# Nanobody side chains at the surface of a DUF2203 protein

The target is a DUF2203 domain-containing protein from a Chloroflexota bacterium.

Target sequence: MDSFDRYFTEEEANALLEELLPDIELLISTRNRIVEIQPEFDSGLQKALGNGGSHATGELLILMGRIQRLVERIQRTGALVKNLEQGLLDFPAEREGRTVYLCWQYGEPTVAYWHDIDAGFAGRQPL

Starting nanobody, numbered sequentially along the chain: QVQLAETGGGLVQPGGARTLSCAASESVSSFLSMGWYRQAPGKPRELVAEISKSGGTEYGDSLKGRFTISRDNAANTVNLQMNNLAPEDTALYYCNANVYRDGRGYSYWGQGTQVTVSS

In silico complex, binder last:
């Protein structure tokens, strides 16, 4: 049985999204700045934060630290940051007796999609 | 261009307190975040505190809860209250502000204000 710290209704996910939006925008802007400094960094940002960069500049270190703190703050709410490049958030939920993710991408006006845990963004369906 | 001006630095005795203030050329409520970093000679610049537009705060681990960041919209400043200062807090303190405009992030830094804690 899947276990998450918090399960969301659609209404709860949308209310939380409104609160998180400035932090999500800061996360995206910070990620975009990192890519401007080191374009080759684009495909491994989350992995690079976990491993630490051996050639990082002082500015890059500051930006990577901000990414880490923002992701931790967002995830303390129970939302999951799935993809920094696309600005994807998932919200654990129950649907018809099973655990799913409510799914949101930066730019969408509301949480309006869901998918099974193993289906990912590409398998999402309208609520 | 956003301009940031730090004030409040100077010489302080160990155990003392000091408030740093950062004035901005734009409304401080419009930034995605503002914060304070510090740099001692020979060391990398490190986070002291930051405050997001949502009001969330983060602090550097080395500070052990002695520092408090706040945003004062009426004065148009972001302030750092520093308590129980020690010689290891001696550094150049920089204000930082971040915006997101037209799909692009911008980061601005002040010139810095020196805080010196001496016995």
């Amino acid at each position: 049985m899947d276990s998450f710290d918090r399960y969301f209704t659609e209404e709860e996910a949308n209310a939380l999204l409104e609160e998180l939006l400035p932090d999500i925008e800061l996360l995206i802007s910070t990620r975009n700045r990192i890519v401007e400094i080191q374009p080759e960094f684009d495909s491994g940002l989350q992995k690079a934060l976990g491993n630490g960069g051996s050639h990082a500049t002082g500015e890059l270190l500051i930006l990577m630290g901000r990414i880490q703190r923002l992701v931790e703050r967002i995830q303390r709410t129970g939302a999951l940051v799935k993809n920094l490049e696309q600005g994807l958030l998932d919200f654990p939920a129950e649907r018809e007796g099973r655990t799913v993710y409510l799914c949101w991408q930066y730019g969408e006006p509301t949480v309006a999609y869901w998918h099974d845990i193993d289906a990912g963004f590409a398998g999402r369906q309208p609520l | 261009q956003v301009q940031l001006a730090e004030t409040g630095g100077g010489l302080v005795q160990p155990g003392g307190a000091r408030t740093l203030s950062c004035a901005a050329s734009e409304s401080v409520s419009s930034f995605l975040s503002m914060g304070w970093y510090r740099q001692a000679p020979g060391k990398p610049r490190e986070l002291v505190a930051e405050i997001s537009k949502s009001g969330g705060t983060e602090y550097g681990d080395s500070l052990k809860g002695r520092f408090t960041i706040s945003r004062d919209n009426a004065a148009n400043t972001v302030n750092l209250q520093m308590n129980n200062l020690a010689p290891e807090d001696t550094a150049l303190y920089y204000c930082n502000a971040n915006v997101y405009r037209d799909g692009r992030g911008y980061s601005y830094w002040g010139q810095g204000t020196q805080v010196t804690v001496s016995s």

All structures and binding outcomes here are computational predictions, and none has been measured.

## The CDR3 loop

The binder with Y100->L is predicted to outbind the starting design. The CDR3 tyrosine packs against target S29, whereas leucine only grazes target E25 and S29. These contacts do not explain the gain, but this design becomes the template for further changes.

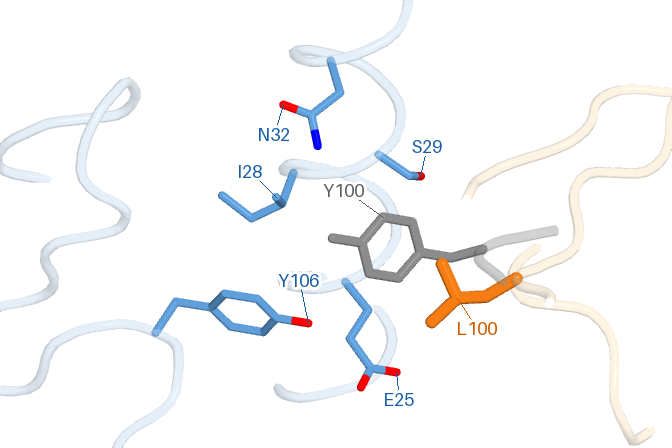
Y100->L near target E25 and S29, with the old side chain gray, the new one orange and target residues blue. The close-ups each come from a single predicted structure, whose polar contacts are dashed; a bond that most other predictions lack is treated as absent in the text.

Under R104->I, predicted binding is about the same. The arginine's salt bridge to target E36 disappears, and isoleucine finds no lasting partner. That ion pair seems to be worth little, perhaps because water competes for it. The template keeps R104.

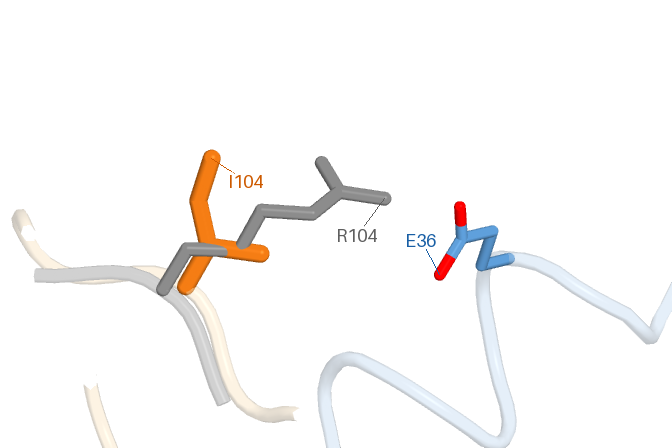
R104->I beside target E36.

## CDR2 and neighboring loops

Introduce E58->Q and predicted binding declines. Glutamine still lies against target R69 but loses the glutamate's salt bridges to target R73 and R76. The side chains are similar in shape, so negative charge is probably what this arginine-rich patch rewards. E58 stays.

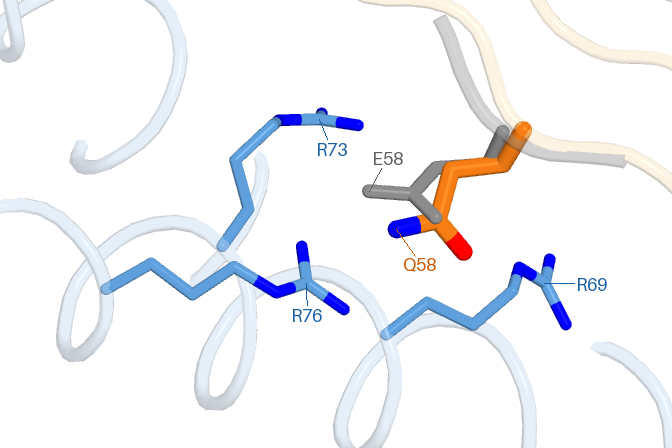
E58->Q with target R69, R73 and R76.

The pair S52->E/G56->L is predicted to reduce affinity sharply, and the binder has no reliable placement. In the template, S52 hydrogen-bonds to target D23 and G56 brushes target R73. Glutamate may repel D23, or leucine may crowd the loop. Neither change is kept.

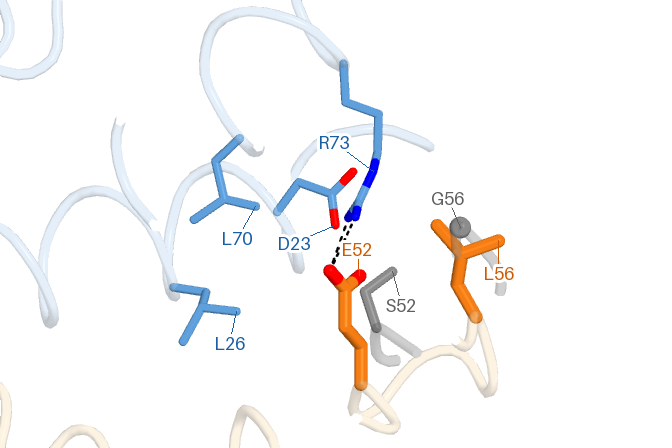
S52->E/G56->L with target D23, L26 and R73.

The predicted consequence of S33->Y is greatly weakened binding. This CDR1 serine just reaches target L26, and with tyrosine the docking becomes uncertain. A large, rigid ring with a polar tip may not fit here, so the template is unchanged.

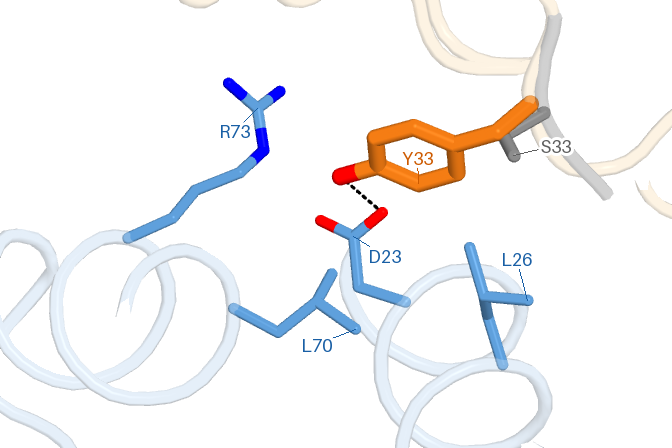
S33->Y near target D23, L26 and R73.

## CDR1 and CDR3 along the target helix

The modelled interaction with the L32->Y/G105->Y variant suffers badly. Y32 keeps leucine's packing on target E25 and L26, adds target P22 and hydrogen-bonds to E25. Where glycine only skims target S29, Y105 packs against target L26, S29, R33 and L63 and hydrogen-bonds to target R66. These richer contacts do not account for the loss, and the pair is dropped.

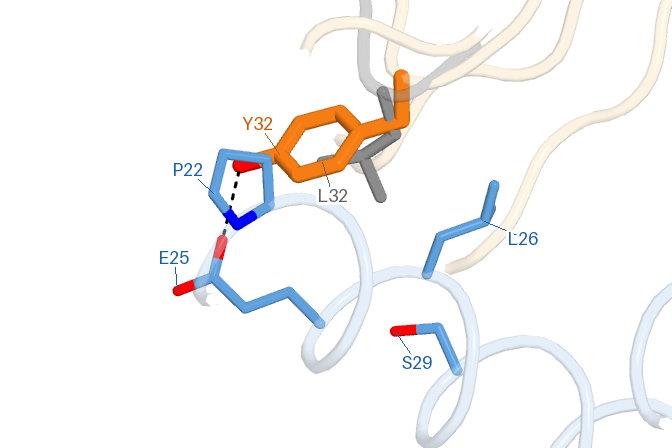
L32->Y with target P22, E25, L26 and S29.

The binder with L32->Y/L100->F is predicted to underperform the template by a wide margin and has no dependable pose. Both leucines lie near target E25, so a pair of rings might crowd that spot, though either change could be responsible. The leucines stay.

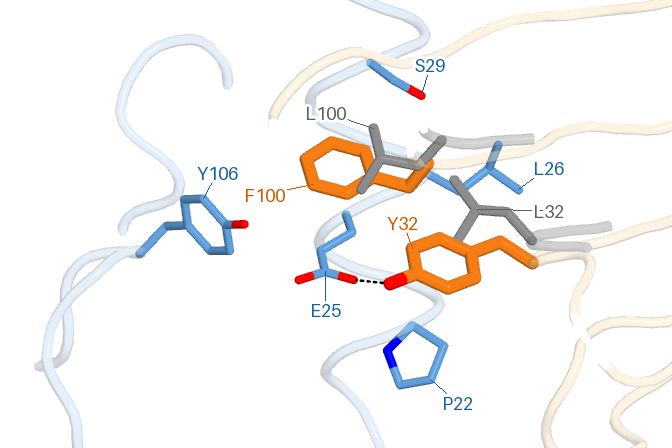
L32->Y/L100->F with target P22, E25, L26 and S29.

## The CDR2 loop

Under T57->K, predicted binding is essentially unaffected. Threonine and lysine alike make only glancing contact with target R73, probably too little for the added positive charge to matter. The template keeps T57.

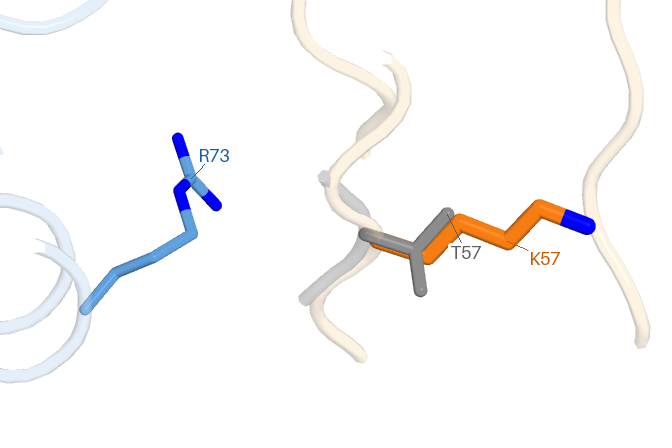
T57->K beside target R73.

Introduce S52->A/K53->W and predicted binding falls steeply, with no trustworthy pose. Alanine lacks the hydroxyl that bonds to target D23, and tryptophan replaces a flexible lysine resting on target P22. Either could unseat the loop, and neither is carried forward.

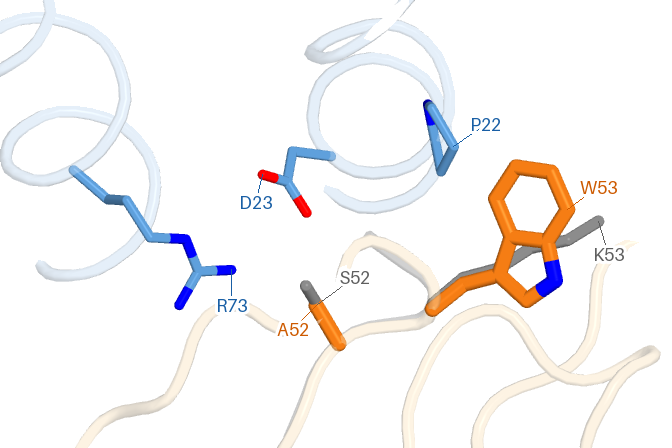
S52->A/K53->W laid onto the earlier design's pose, with target P22, D23 and R73.

## Around target L26 and R66

The pair S33->M/S107->D is predicted to enhance affinity. M33 packs against target L26 and R66, where serine only brushed L26. In CDR3, D107 forms a salt bridge to R66, where serine had no steady partner. Meanwhile, binder Y37, E50 and N98 lose their polar contacts with that arginine. Flexible hydrophobic packing and a well-placed charge could each contribute, and the pair becomes part of the template.

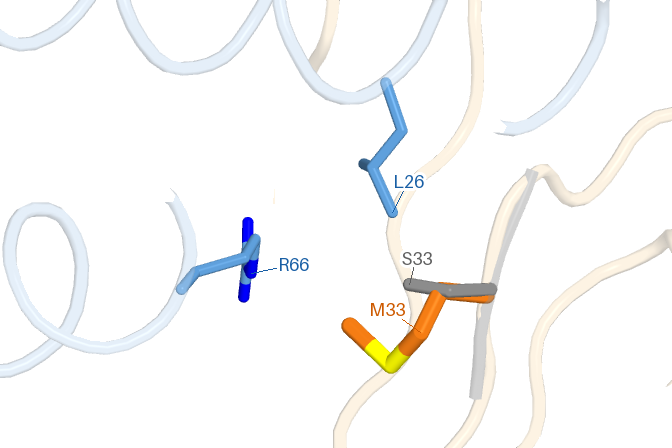
S33->M with target L26 and R66.

The predicted consequence of D107->F is weakened binding. Phenylalanine trades the salt bridge with target R66 for packing on target S29, T30, R33 and L63. Binder E50 pairs with R66 again, and binder N98 hydrogen-bonds to S29. This apparently fails to replace an acid at 107, so D107 stays.

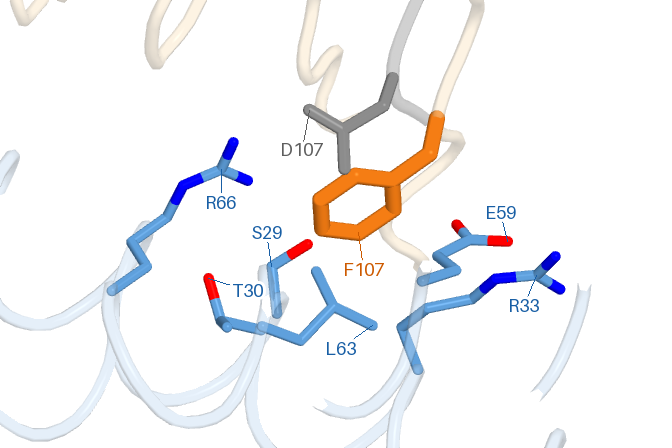
D107->F with target S29, T30, R33, L63 and R66.

The modelled interaction with the N98->R variant suffers. Arginine retains asparagine's packing on target L26, and it packs against and hydrogen-bonds to target S29, backbone included. It also brings positive charge close to target R66, and that repulsion plausibly outweighs the new bonds. N98 stays.

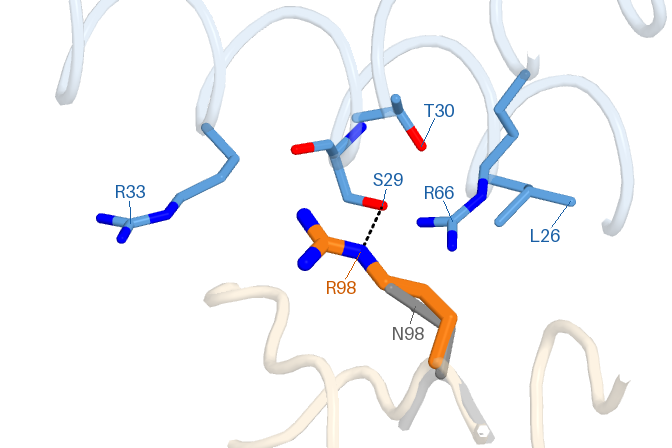
N98->R with target L26, S29 and R66.

The binder with L32->Y/M33->F is predicted to underperform the template. F33 touches target L26 and R66 as methionine does. Y32 keeps L26 but leaves target E25 for P22 and D23, hydrogen-bonding to the latter. Elsewhere, binder K53 leaves P22, binder E58 loses target R73 and binder N96 loses R66. The rings may shift the binder unfavorably, and the pair is set aside.

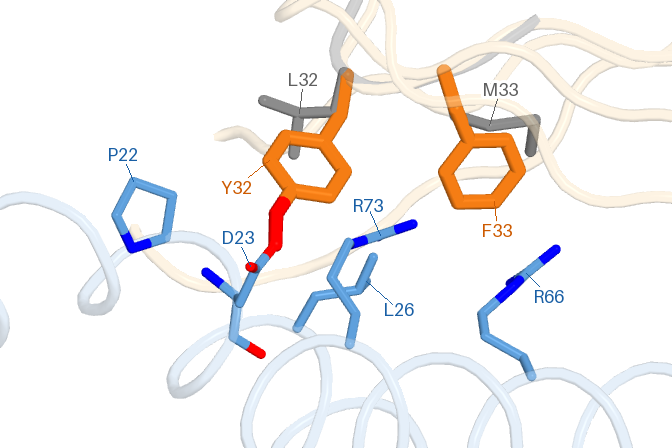
L32->Y/M33->F with target P22, D23, L26, R66 and R73, the old binder laid onto the new pose.

## Contacts across the loops

Under E58->D/R104->I, predicted binding is better. The shorter D58 keeps its packing on target R69 and its salt bridge to R73, but gives up R76. I104 exchanges the salt bridge with target E36 for packing on target N32 and R33. Binder S52 gains a hydrogen bond to R73, binder S54 meets target P22, and the backbone of binder G103 bonds to N32, suggesting that both loops settle more snugly. R104->I alone was neutral in an earlier template, but that does not isolate the cause here. Both changes join the template.

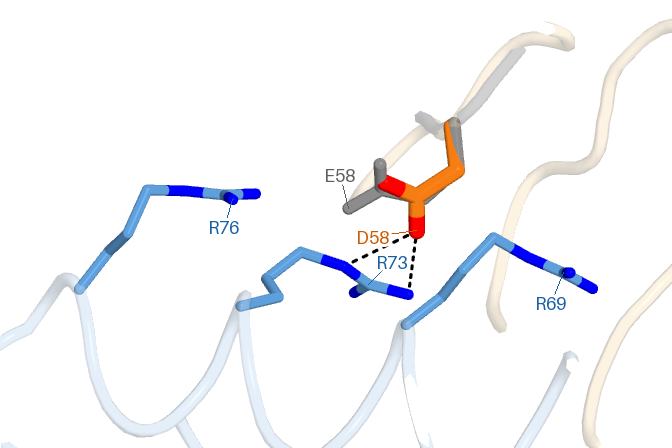
E58->D with target R69, R73 and R76.

Introduce L32->F/G105->E and predicted binding drops sharply. F32 adds target P22 to leucine's contacts. E105 bonds to target T30 and forms a salt bridge with target R66, but the glycine's backbone bond to target S29 is gone. Binder S52 also loses target R73, binder S54 leaves P22 and binder N98 leaves target L26. Either larger side chain may disturb the fit, so the template stands.

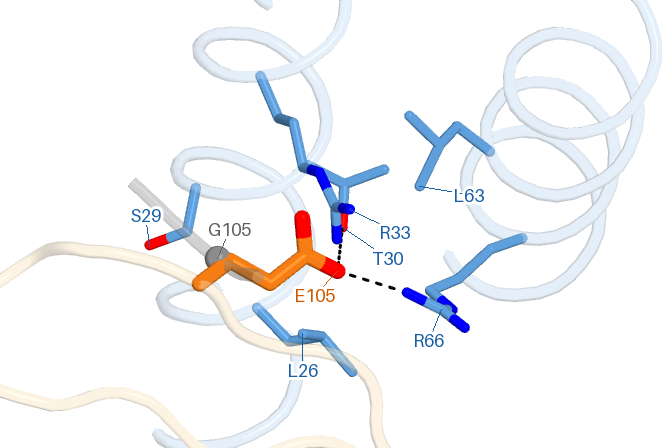
G105->E with target S29, T30 and R66.

The pair G56->P/D107->A is predicted to reduce affinity greatly. Proline presses on target R73, which glycine only brushes, and binder S52 loses its hydrogen bonds to target D23 and R73. Alanine gives up the salt bridge to target R66, which turns to binder Y37 and E50. A stiffened CDR2 and the missing charge are both plausible causes. Neither change is kept.

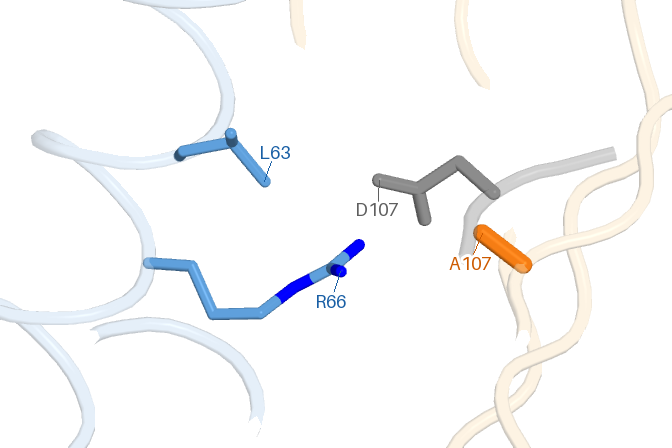
D107->A with target L63 and R66.

The predicted consequence of N98->D/D107->N is much weaker binding. D98 still packs on target L26 and, along with binder E50, pairs with target R66, which N107 hardly reaches. Binder G103 and I104 lose target N32, and binder S54 leaves target P22. The placement of the charge seems to matter, so the template keeps N98 and D107.

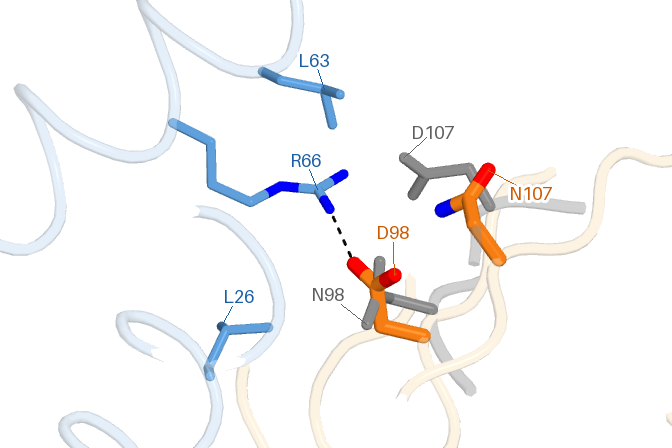
N98->D/D107->N with target L26, L63 and R66.

The modelled interaction with the S54->L/G105->P variant suffers severely. L54 packs on target E19, abandoning serine's contact with target P22 and hydrogen bond to D23. P105 rests against target S29 without the glycine's backbone bond, and binder S52 loses target D23 and R73. Disruption of either loop could explain the result, and the pair is dropped.

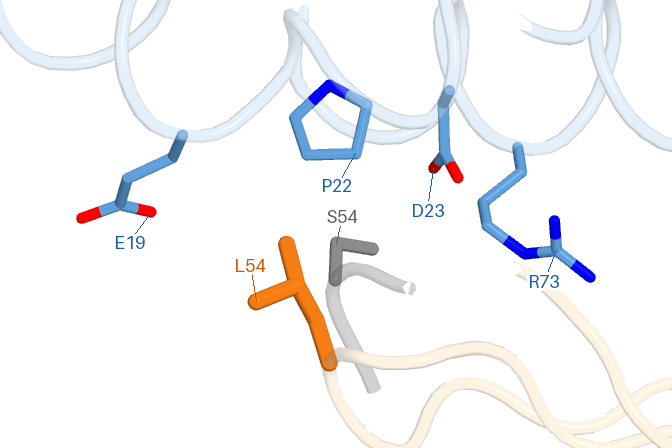
S54->L with target E19, P22, D23 and R73.

## What the target wants from a binder

The best design carries S33->M/E58->D/Y100->L/R104->I/S107->D. It is predicted to bind far better than the starting nanobody, with a confidently modelled interface.

Final sequence: QVQLAETGGGLVQPGGARTLSCAASESVSSFLMMGWYRQAPGKPRELVAEISKSGGTDYGDSLKGRFTISRDNAANTVNLQMNNLAPEDTALYYCNANVLRDGIGYDYWGQGTQVTVSS

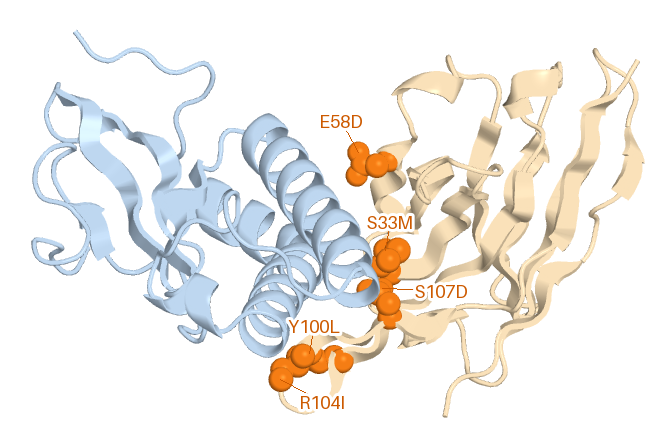
The final complex, with the target pale blue, the binder pale orange and side chains that differ from the start shown as orange spheres.

The predictions favor acids facing the target's arginines: binder D107 at R66, and binder D58 at R73, with the unchanged binder E50 at R69. They also favor small hydrogen-bonding serines at binder 52 and 54, facing target D23.

Along the same helix as D23, the preferred hydrophobic side chains are aliphatic: binder L32 and M33 on target L26, binder L100 on target E25, and binder I104 on target N32 and R33. Binder N98 also rests on L26, while framework Y37 and W109 cover target I62.

The predictions argue against removing the negative charge at binder 58 or 107, or placing arginine at binder 98. Designs with aromatics at binder 32 or 33, or without glycine at binder 56 or 105, all fare worse, although most include a second change that could share the blame. Extra local contacts appear to be of little help when the loops lose their hold elsewhere.